The target is a bacterial peptidase, or possibly one domain of it. The site we will look at is formed by helices and loops toward its N-terminal end, and mixes aromatic, polar and charged side chains.

Here is the target: MIQSFQHKGLRLFFENEDTAKLPAAHTNRIRNILTRLEFAKSLEDIGTPGSRLHSLSGKLKGFYAVNVSGNWRIIFRFEHGNAYDVDYLDYH

And here is the starting binder, a nanobody: QLQLVESGGGLVQAGGSLRLSCTASGSTKMMGWFRQGPGKEREFVAVIYLVSGDTYYVDSVKGRFTISRDNAKNTLYLQMNSLKSEDTAVYYCAAKAYGELGVRYWGKGTRVTVSS

Co-folded model of the target and the binder:
């Protein structure tokens, strides 16, 4: 289950289907990723072909990332079936 | 308070079909089906988002199960075809209301038994 967000636009979208703070071209992909995060029991349930699920390092150590489009990522912490600090950012 | 009432469970032979129904007492943002098999944790089966109409399925049911909604009747359906013994479970209707972080509303469940 998703327990927290860092990104207010993701939270509004997740709670209310409010797309005002997100690119329209990404909303279907973002919804798919958020749905998997909400219902995942393990990391294997989050990754899909082409999502490139991977762990991050440096300042983002402890986070995982999945691709949305281009350089855009959804990042999150994941522990015991729960997702934390879910964020949406342009990551190079 | 949002209330969810499931129906349509029963005993069916492998390869058979069932249709589950769930009536909601109020507005929902997203509705779905979950299931819990004997000795297993509850697992996601399918969801539908009310506004977009987008649907998502767990891989094990893709192509066999179809989630749909009748907005006029405020009713969620799960058409289950080509049933397998692995589909034996208690099936729960679930919903997420607007302004809520996650799924908060659950039905009491309806039992599906698939015999060989």
């Amino acid at each position: 289950m998703i327990q927290s967000f860092q990104h207010k636009g993701l939270r509004l979208f997740f709670e209310n289907e409010d797309t005002a703070k997100l690119p329209a071209a990404h909303t279907n992909r973002i919804r798919n990723i958020l749905t998997r995060l909400e219902f995942a029991k393990s990391l294997e349930d989050i990754g899909t072909p082409g999502s490139r699920l991977h762990s991050l390092s440096g300042k983002l150590k402890g986070f995982y990332a999945v691709n949305v489009s281009g350089n855009w990522r959804i990042i999150f912490r994941f522990e015991h079936g729960n997702a934390y600090d879910v964020d949406y950012l342009d990551y190079h | 308070q949002l209330q969810l009432v499931e129906s349509g469970g029963g005993l069916v032979q492998a390869g058979g079909s069932l249709r589950l129904s769930c009536t909601a007492s109020g507005s929902t943002k997203m509705m779905g089906w979950f299931r819990q098999g004997p000795g297993k944790e509850r697992e996601f089966v399918a969801v539908i988002y009310l506004v977009s109409g987008d649907t998502y399925y767990v891989d094990s049911v893709k192509g066999r199960f179809t989630i749909s909604r009748d907005n006029a009747k405020n009713t969620l359906y799960l058409q289950m075809n080509s049933l397998k013994s692995e589909d034996t479970a208690v099936y729960y209707c679930a919903a997420k209301a607007y302004g809520e972080l996650g799924v908060r509303y659950w039905g009491k469940g309806t039992r599906v038994t698939v015999s060989s």

Every structure and outcome here is computed, and none comes from measurement. Numbering runs sequentially along each chain, with no antibody scheme, and swaps are always in the binder. Each candidate is compared with the baseline, the best design so far.

We begin with glutamate in place of Asp54, and predicted binding is essentially unchanged. The glutamate lies against the target's Arg31, but the starting design has no reliable pose to compare it with. Aspartate stays.

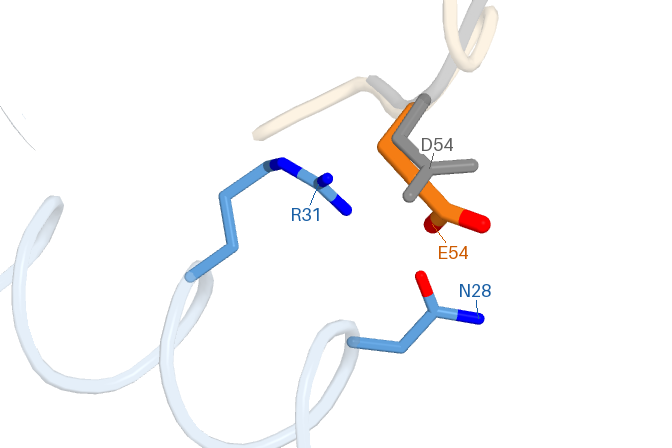
Glutamate (orange) in place of binder Asp54 (gray), with target Asn28 and Arg31 (blue). Here and below, any dashes link polar atoms that lie close in one sampled model; the text counts only contacts that most of the models share.

Next comes isoleucine in place of Val103, which is computed to be neutral. With either side chain the binder's placement is uncertain, so we have no contacts to interpret, and valine stays.

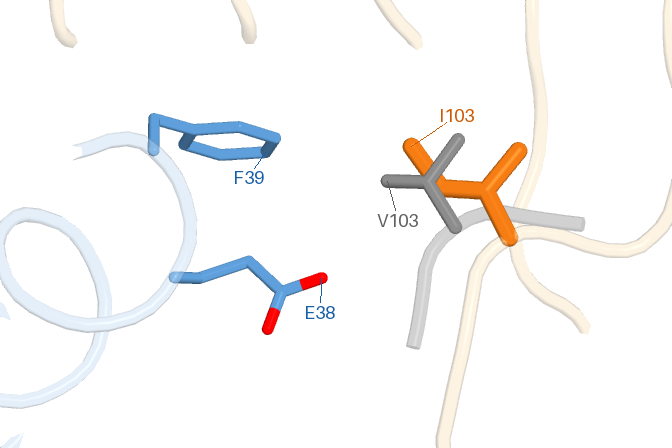
Isoleucine in place of Val103, with target Glu38 and Phe39.

Now take tryptophan in place of Tyr49, with proline in place of Tyr98. The modelled interface improves greatly. A defined pose appears, with Trp49 against the target's Phe13, Phe14, Glu17 and Arg31 and hydrogen-bonded to its Thr35. A broad ring with a hydrogen-bond donor plausibly suits this partly oily, partly polar patch. Pro98 only grazes target Glu15 and Asn16, though it may stiffen its loop. We cannot divide the credit, and both swaps enter the baseline.

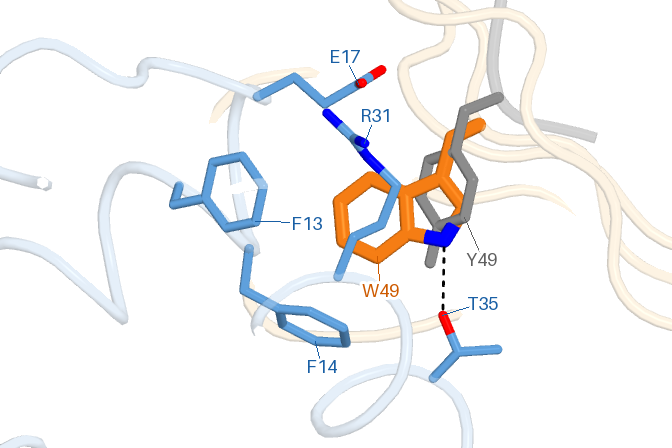
Tryptophan in place of Tyr49, with target Phe13, Phe14, Glu17, Arg31 and Thr35.

Serine in place of Lys29, with aspartate in place of Trp49, is predicted to impair binding severely. Lys29 had rested on target Asn16, and Trp49 had covered that mixed patch. Now no dependable pose remains, perhaps because a small acid cannot fill in for the ring.

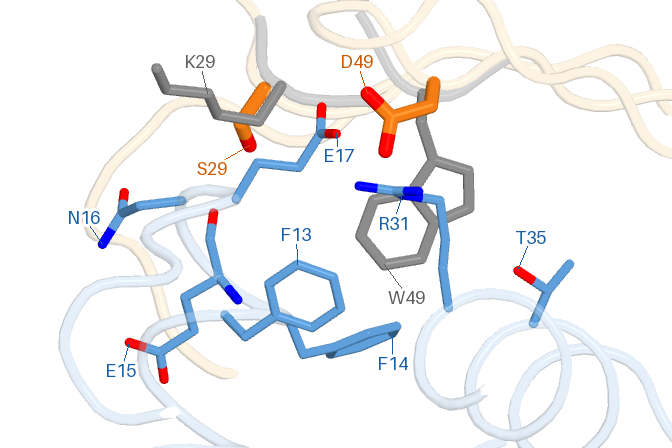
Serine in place of Lys29 and aspartate in place of Trp49, overlaid on the earlier pose, with target Phe14, Asn16 and Arg31.

What about aspartate in place of Ser52 and glutamine in place of Asp54? The pair is computed to be strongly unfavorable. The salt bridge to target Arg31 moves from binder position 54 to 52, but Ser52's hydrogen bonds to target Glu17 vanish, and Trp49 leaves target Phe13. The relocated charge apparently cannot make up for these losses.

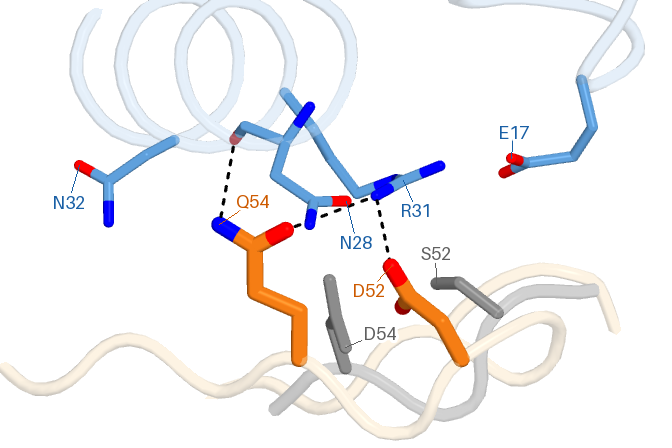
Aspartate in place of Ser52 and glutamine in place of Asp54, with target Glu17 and Arg31.

With aspartate in place of Trp49 and methionine in place of Val103, the modelled interface deteriorates sharply, and the pose becomes uncertain. Val103 had only brushed target Met1 and Glu38, so the lost tryptophan packing is the likelier cause.

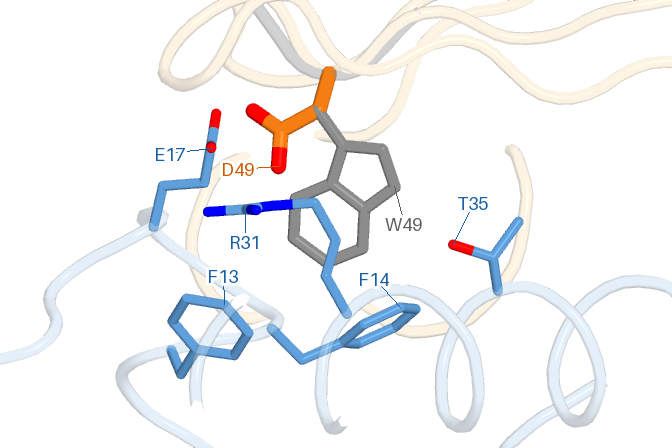
Aspartate in place of Trp49, overlaid on the earlier pose, with target Phe14, Glu17 and Arg31.

Phenylalanine in place of Trp49, alongside alanine in place of Gly99, is predicted to impair binding greatly. The smaller ring still meets the target's Glu17 and Arg31, but loses its Phe13 and Phe14 and cannot hydrogen-bond to its Thr35. Ala99 keeps the backbone bond to target Asn16. This suggests that aromatic character alone is insufficient at 49, though alanine may contribute to the loss.

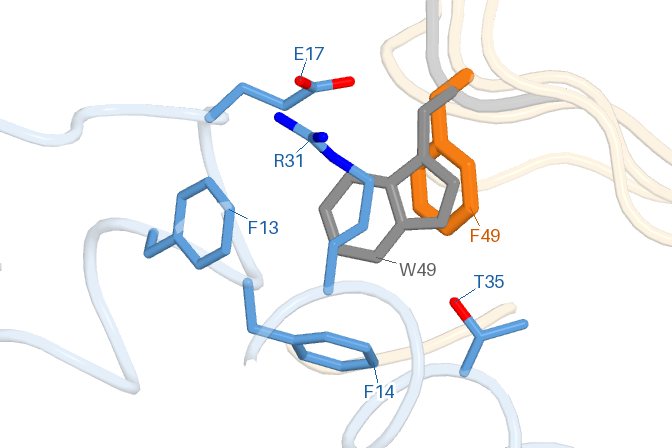
Phenylalanine in place of Trp49, with target Phe13, Phe14, Glu17, Arg31 and Thr35.

The next candidate has leucine in place of both Val47 and Tyr56, and is computed to be highly unfavorable. Val47 had sat against target Phe39, while Tyr56 lay along target Arg31, Asn32 and Thr35, bonding to the asparagine's backbone. No clear pose survives to show which swap matters more.

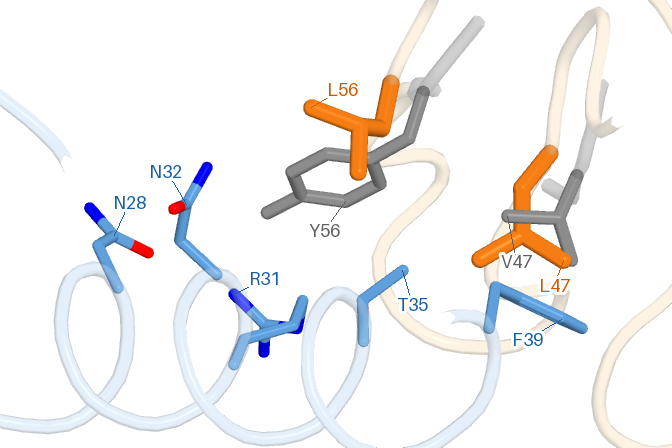
Leucine in place of Val47 and Tyr56, with target Arg31, Asn32, Thr35 and Phe39.

Valine in place of Lys29 is predicted to improve binding. Lysine met target Asn16, whereas valine also reaches target Glu15, whose backbone now hydrogen-bonds to that of binder Gly99. A compact side chain may let these loops settle closer. Although Trp49 loses contact with target Phe13, this becomes the baseline.

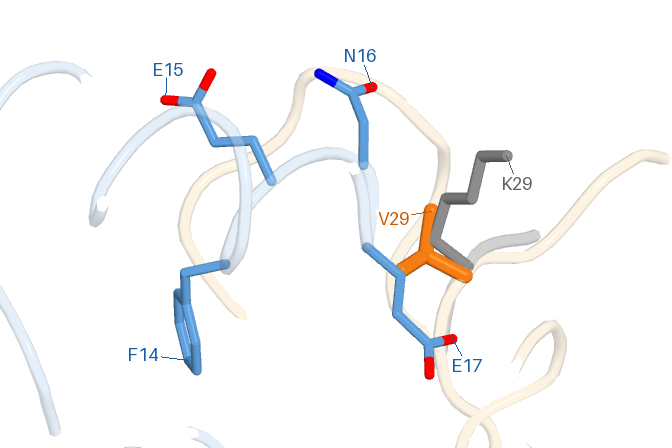
Valine in place of Lys29, with target Phe14, Glu15, Asn16 and Glu17.

Put phenylalanine in place of Ser52 and isoleucine in place of Glu100, and the modelled interface deteriorates. Phe52 spreads over target Phe13, Glu17, Thr19 and Arg31, but gives up serine's side-chain hydrogen bonds to that glutamate and arginine. Binder position 100 stays marginal. Extra packing seems a poor trade for those bonds.

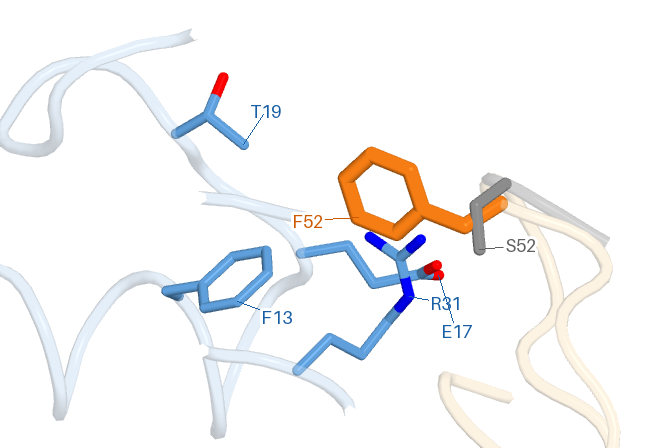
Phenylalanine in place of Ser52, with target Phe13, Glu17, Thr19 and Arg31.

Tyrosine in place of both Gly99 and Leu101 is computed to be unfavorable. Tyr101 keeps leucine's contacts with the target's Gln3 and Phe5 and adds its Arg11 and Glu15. Tyr99, however, loses the backbone bond to target Glu15, which may require a shape that glycine adopts more easily.

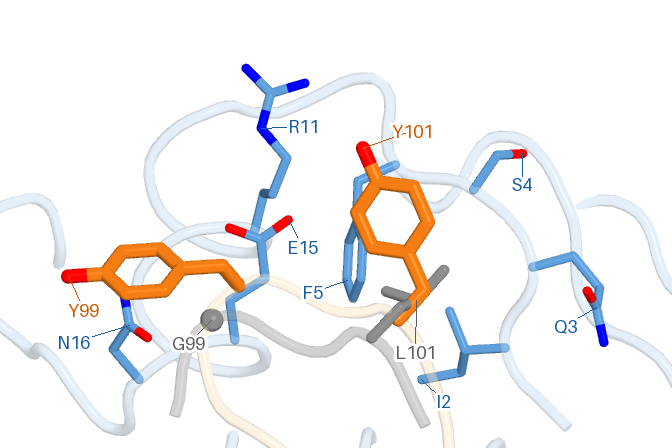
Tyrosine in place of Gly99 and Leu101, with target Gln3, Phe5, Arg11, Glu15 and Asn16.

Now consider lysine in place of Val29, with tyrosine in place of Ser52. The modelled interface deteriorates badly. Lysine only skims the surface where valine packed, and binder Gly99 loses its bond to target Glu15. Tyr52 lies against target Glu17, Thr19 and Arg31 without serine's hydrogen bonds. Both swaps probably cost something.

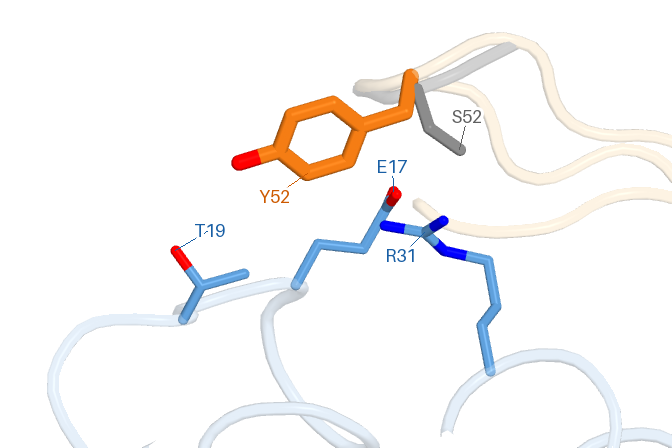
Tyrosine in place of Ser52, with target Glu17, Thr19 and Arg31.

Methionine in place of Ser52, on its own, is predicted to impair binding. The backbone still bonds to target Glu17, but the side-chain bonds to target Glu17 and Arg31 are gone. This is our cleanest evidence that the small hydroxyl matters, and serine stays.

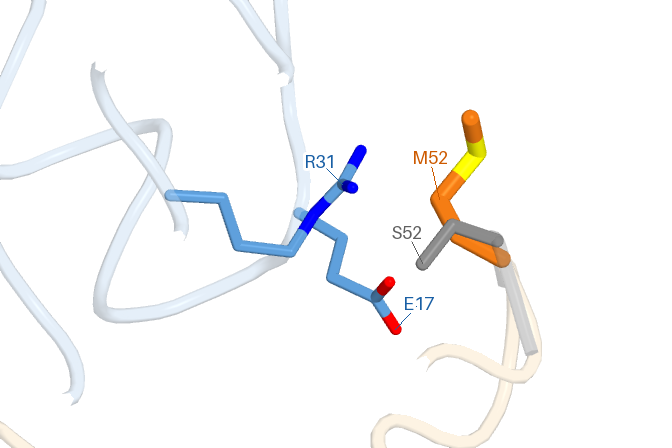
Methionine in place of Ser52, with target Glu17 and Arg31.

With phenylalanine in place of Tyr56, the modelled interface holds about level. The ring remains on the target's Thr35 while exchanging its Arg36 for its Arg31 and Asn32. This hydroxyl looks dispensable, though the baseline keeps tyrosine.

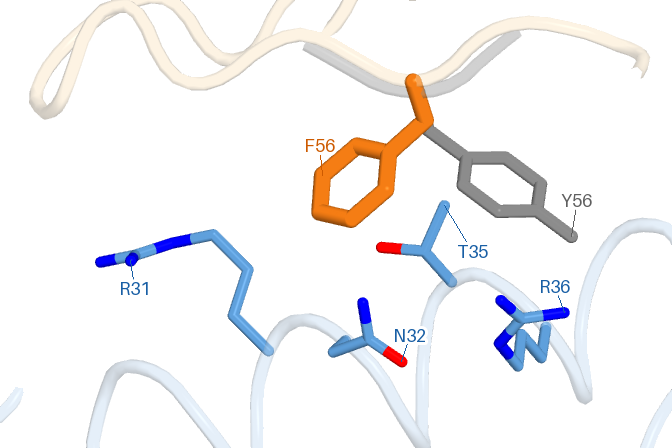
Phenylalanine in place of Tyr56, with target Arg31, Asn32, Thr35 and Arg36.

Isoleucine in place of Val51, together with tyrosine in place of Arg104, is computed to be favorable. Ile51 holds target Glu17 much as valine did. Arg104 had no lasting partner, whereas Tyr104 rests on target Met1, Glu38 and Phe39 and hydrogen-bonds to the glutamate. Binder Leu101 also gains target Ile2 and Phe14. The contacts point toward tyrosine, but neither swap is tested alone. Both carry forward.

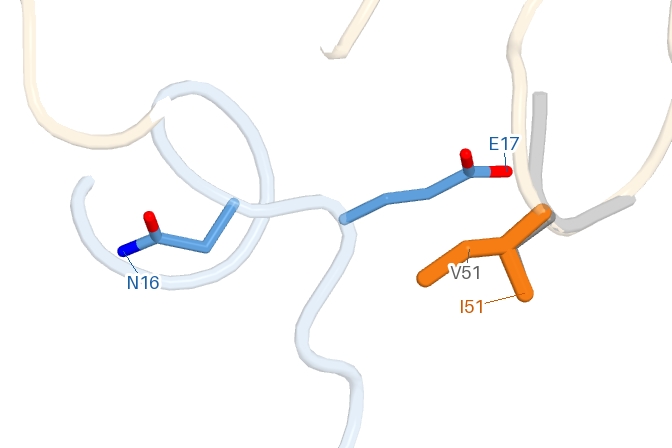
Isoleucine in place of Val51, with target Asn16 and Glu17.

Alanine in place of Asp54 leaves predicted binding about the same. The packing and salt bridge with target Arg31 dwindle to a faint touch, so that bridge seems to contribute little overall. Aspartate remains in the baseline.

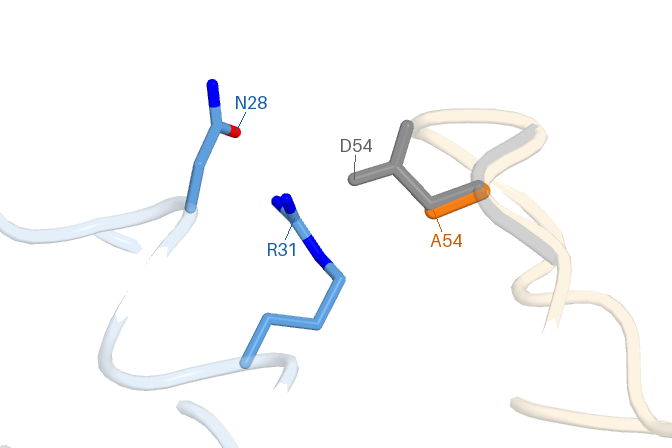
Alanine in place of Asp54, with target Asn28 and Arg31.

A candidate with isoleucine in place of Tyr56 and aspartate in place of Leu101 is predicted to impair binding severely. Ile56 keeps target Thr35 but loses target Arg36. Asp101 abandons leucine's largely oily patch of target Ile2, Gln3, Phe5 and Phe14. It forms a salt bridge with target Arg11, yet sits near target Glu15, where like charges probably repel.

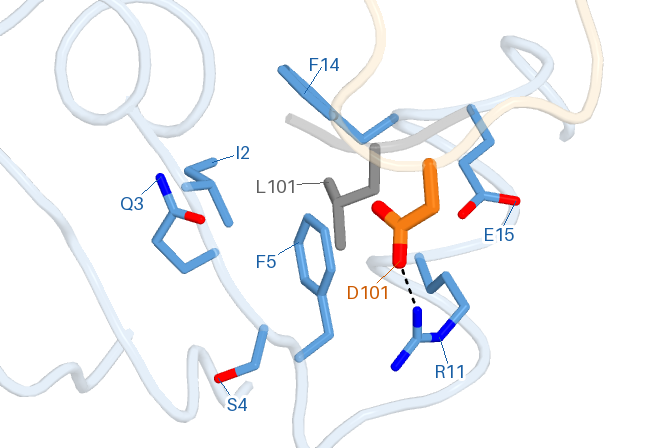
Aspartate in place of Leu101, with target Phe5, Arg11, Phe14 and Glu15.

Aspartate in place of Trp49, this time alone, is computed to be strongly unfavorable. Without the ring against target Phe14, Glu17 and Arg31, or its bond to target Thr35, the binder has no settled pose. This swap could therefore account for both earlier losses that included it.

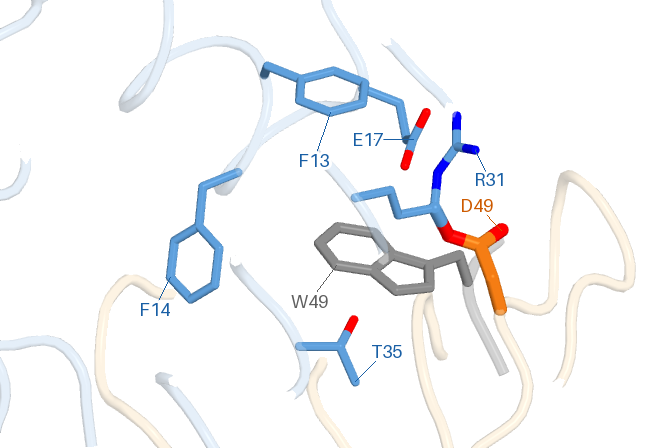
Aspartate in place of Trp49, overlaid on the earlier pose, with target Phe14, Glu17, Arg31 and Thr35.

With threonine in place of Gly102, the modelled interface improves. Glycine hardly reached target Met1 and Ile2, while threonine sits against target Gln3. However, binder Leu101 loses target Ile2 and Gln3, and binder Lys96 loses its bond to the backbone of target Phe14, so the contacts do not fully explain the gain. The swap is kept.

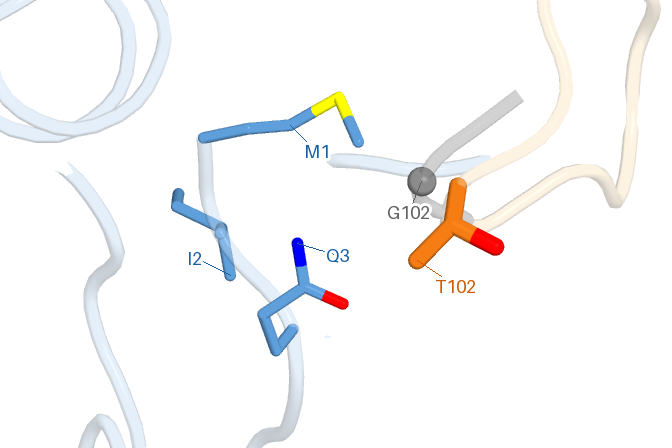
Threonine in place of Gly102, with target Met1, Ile2 and Gln3.

That candidate is the best overall, with a confidently modelled interface and far better predicted binding than the start. It carries the new residues Val29, Trp49, Ile51, Pro98, Thr102 and Tyr104.

Here is its sequence: QLQLVESGGGLVQAGGSLRLSCTASGSTVMMGWFRQGPGKEREFVAVIWLISGDTYYVDSVKGRFTISRDNAKNTLYLQMNSLKSEDTAVYYCAAKAPGELTVYYWGKGTRVTVSS

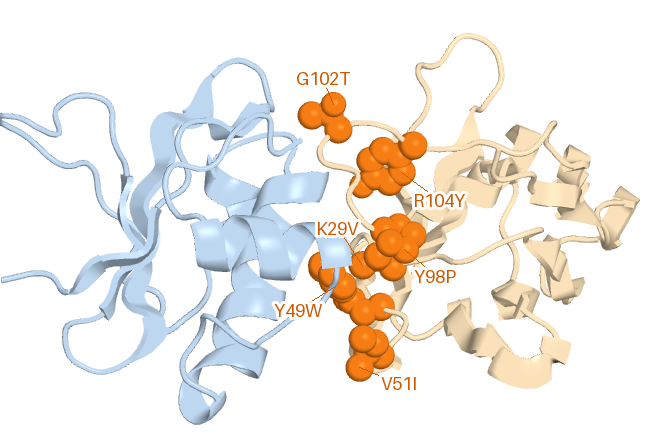
The final complex, with the target pale blue, the binder pale orange and side chains that differ from the start as orange spheres.

So what does this target want? The predictions favor tryptophan at binder position 49, spanning target Phe14, Glu17 and Arg31 and bonding to target Thr35. Beside it, the binder's backbone from 50 to 52 holds target Glu17, helped by a small hydroxyl at 52. They also favor compact valine at 29 and glycine at 99, facing target Glu15 and Asn16.

Around that center, the binder's Met30, Phe34, Phe44, Val47 and an aromatic ring at 56 gather on target Phe39. Leucine at 101 covers target Phe5 and Phe14, threonine at 102 meets target Gln3, and tyrosine at 104 bonds to target Glu38, though the preferences at 47, 56, 99, 101 and 104 rest largely on paired swaps. Binder position 54 appears tolerant. The predictions argue against shrinking the ring at 49, adding bulk at 52, or trading established hydrogen bonds and oily packing for a new salt bridge.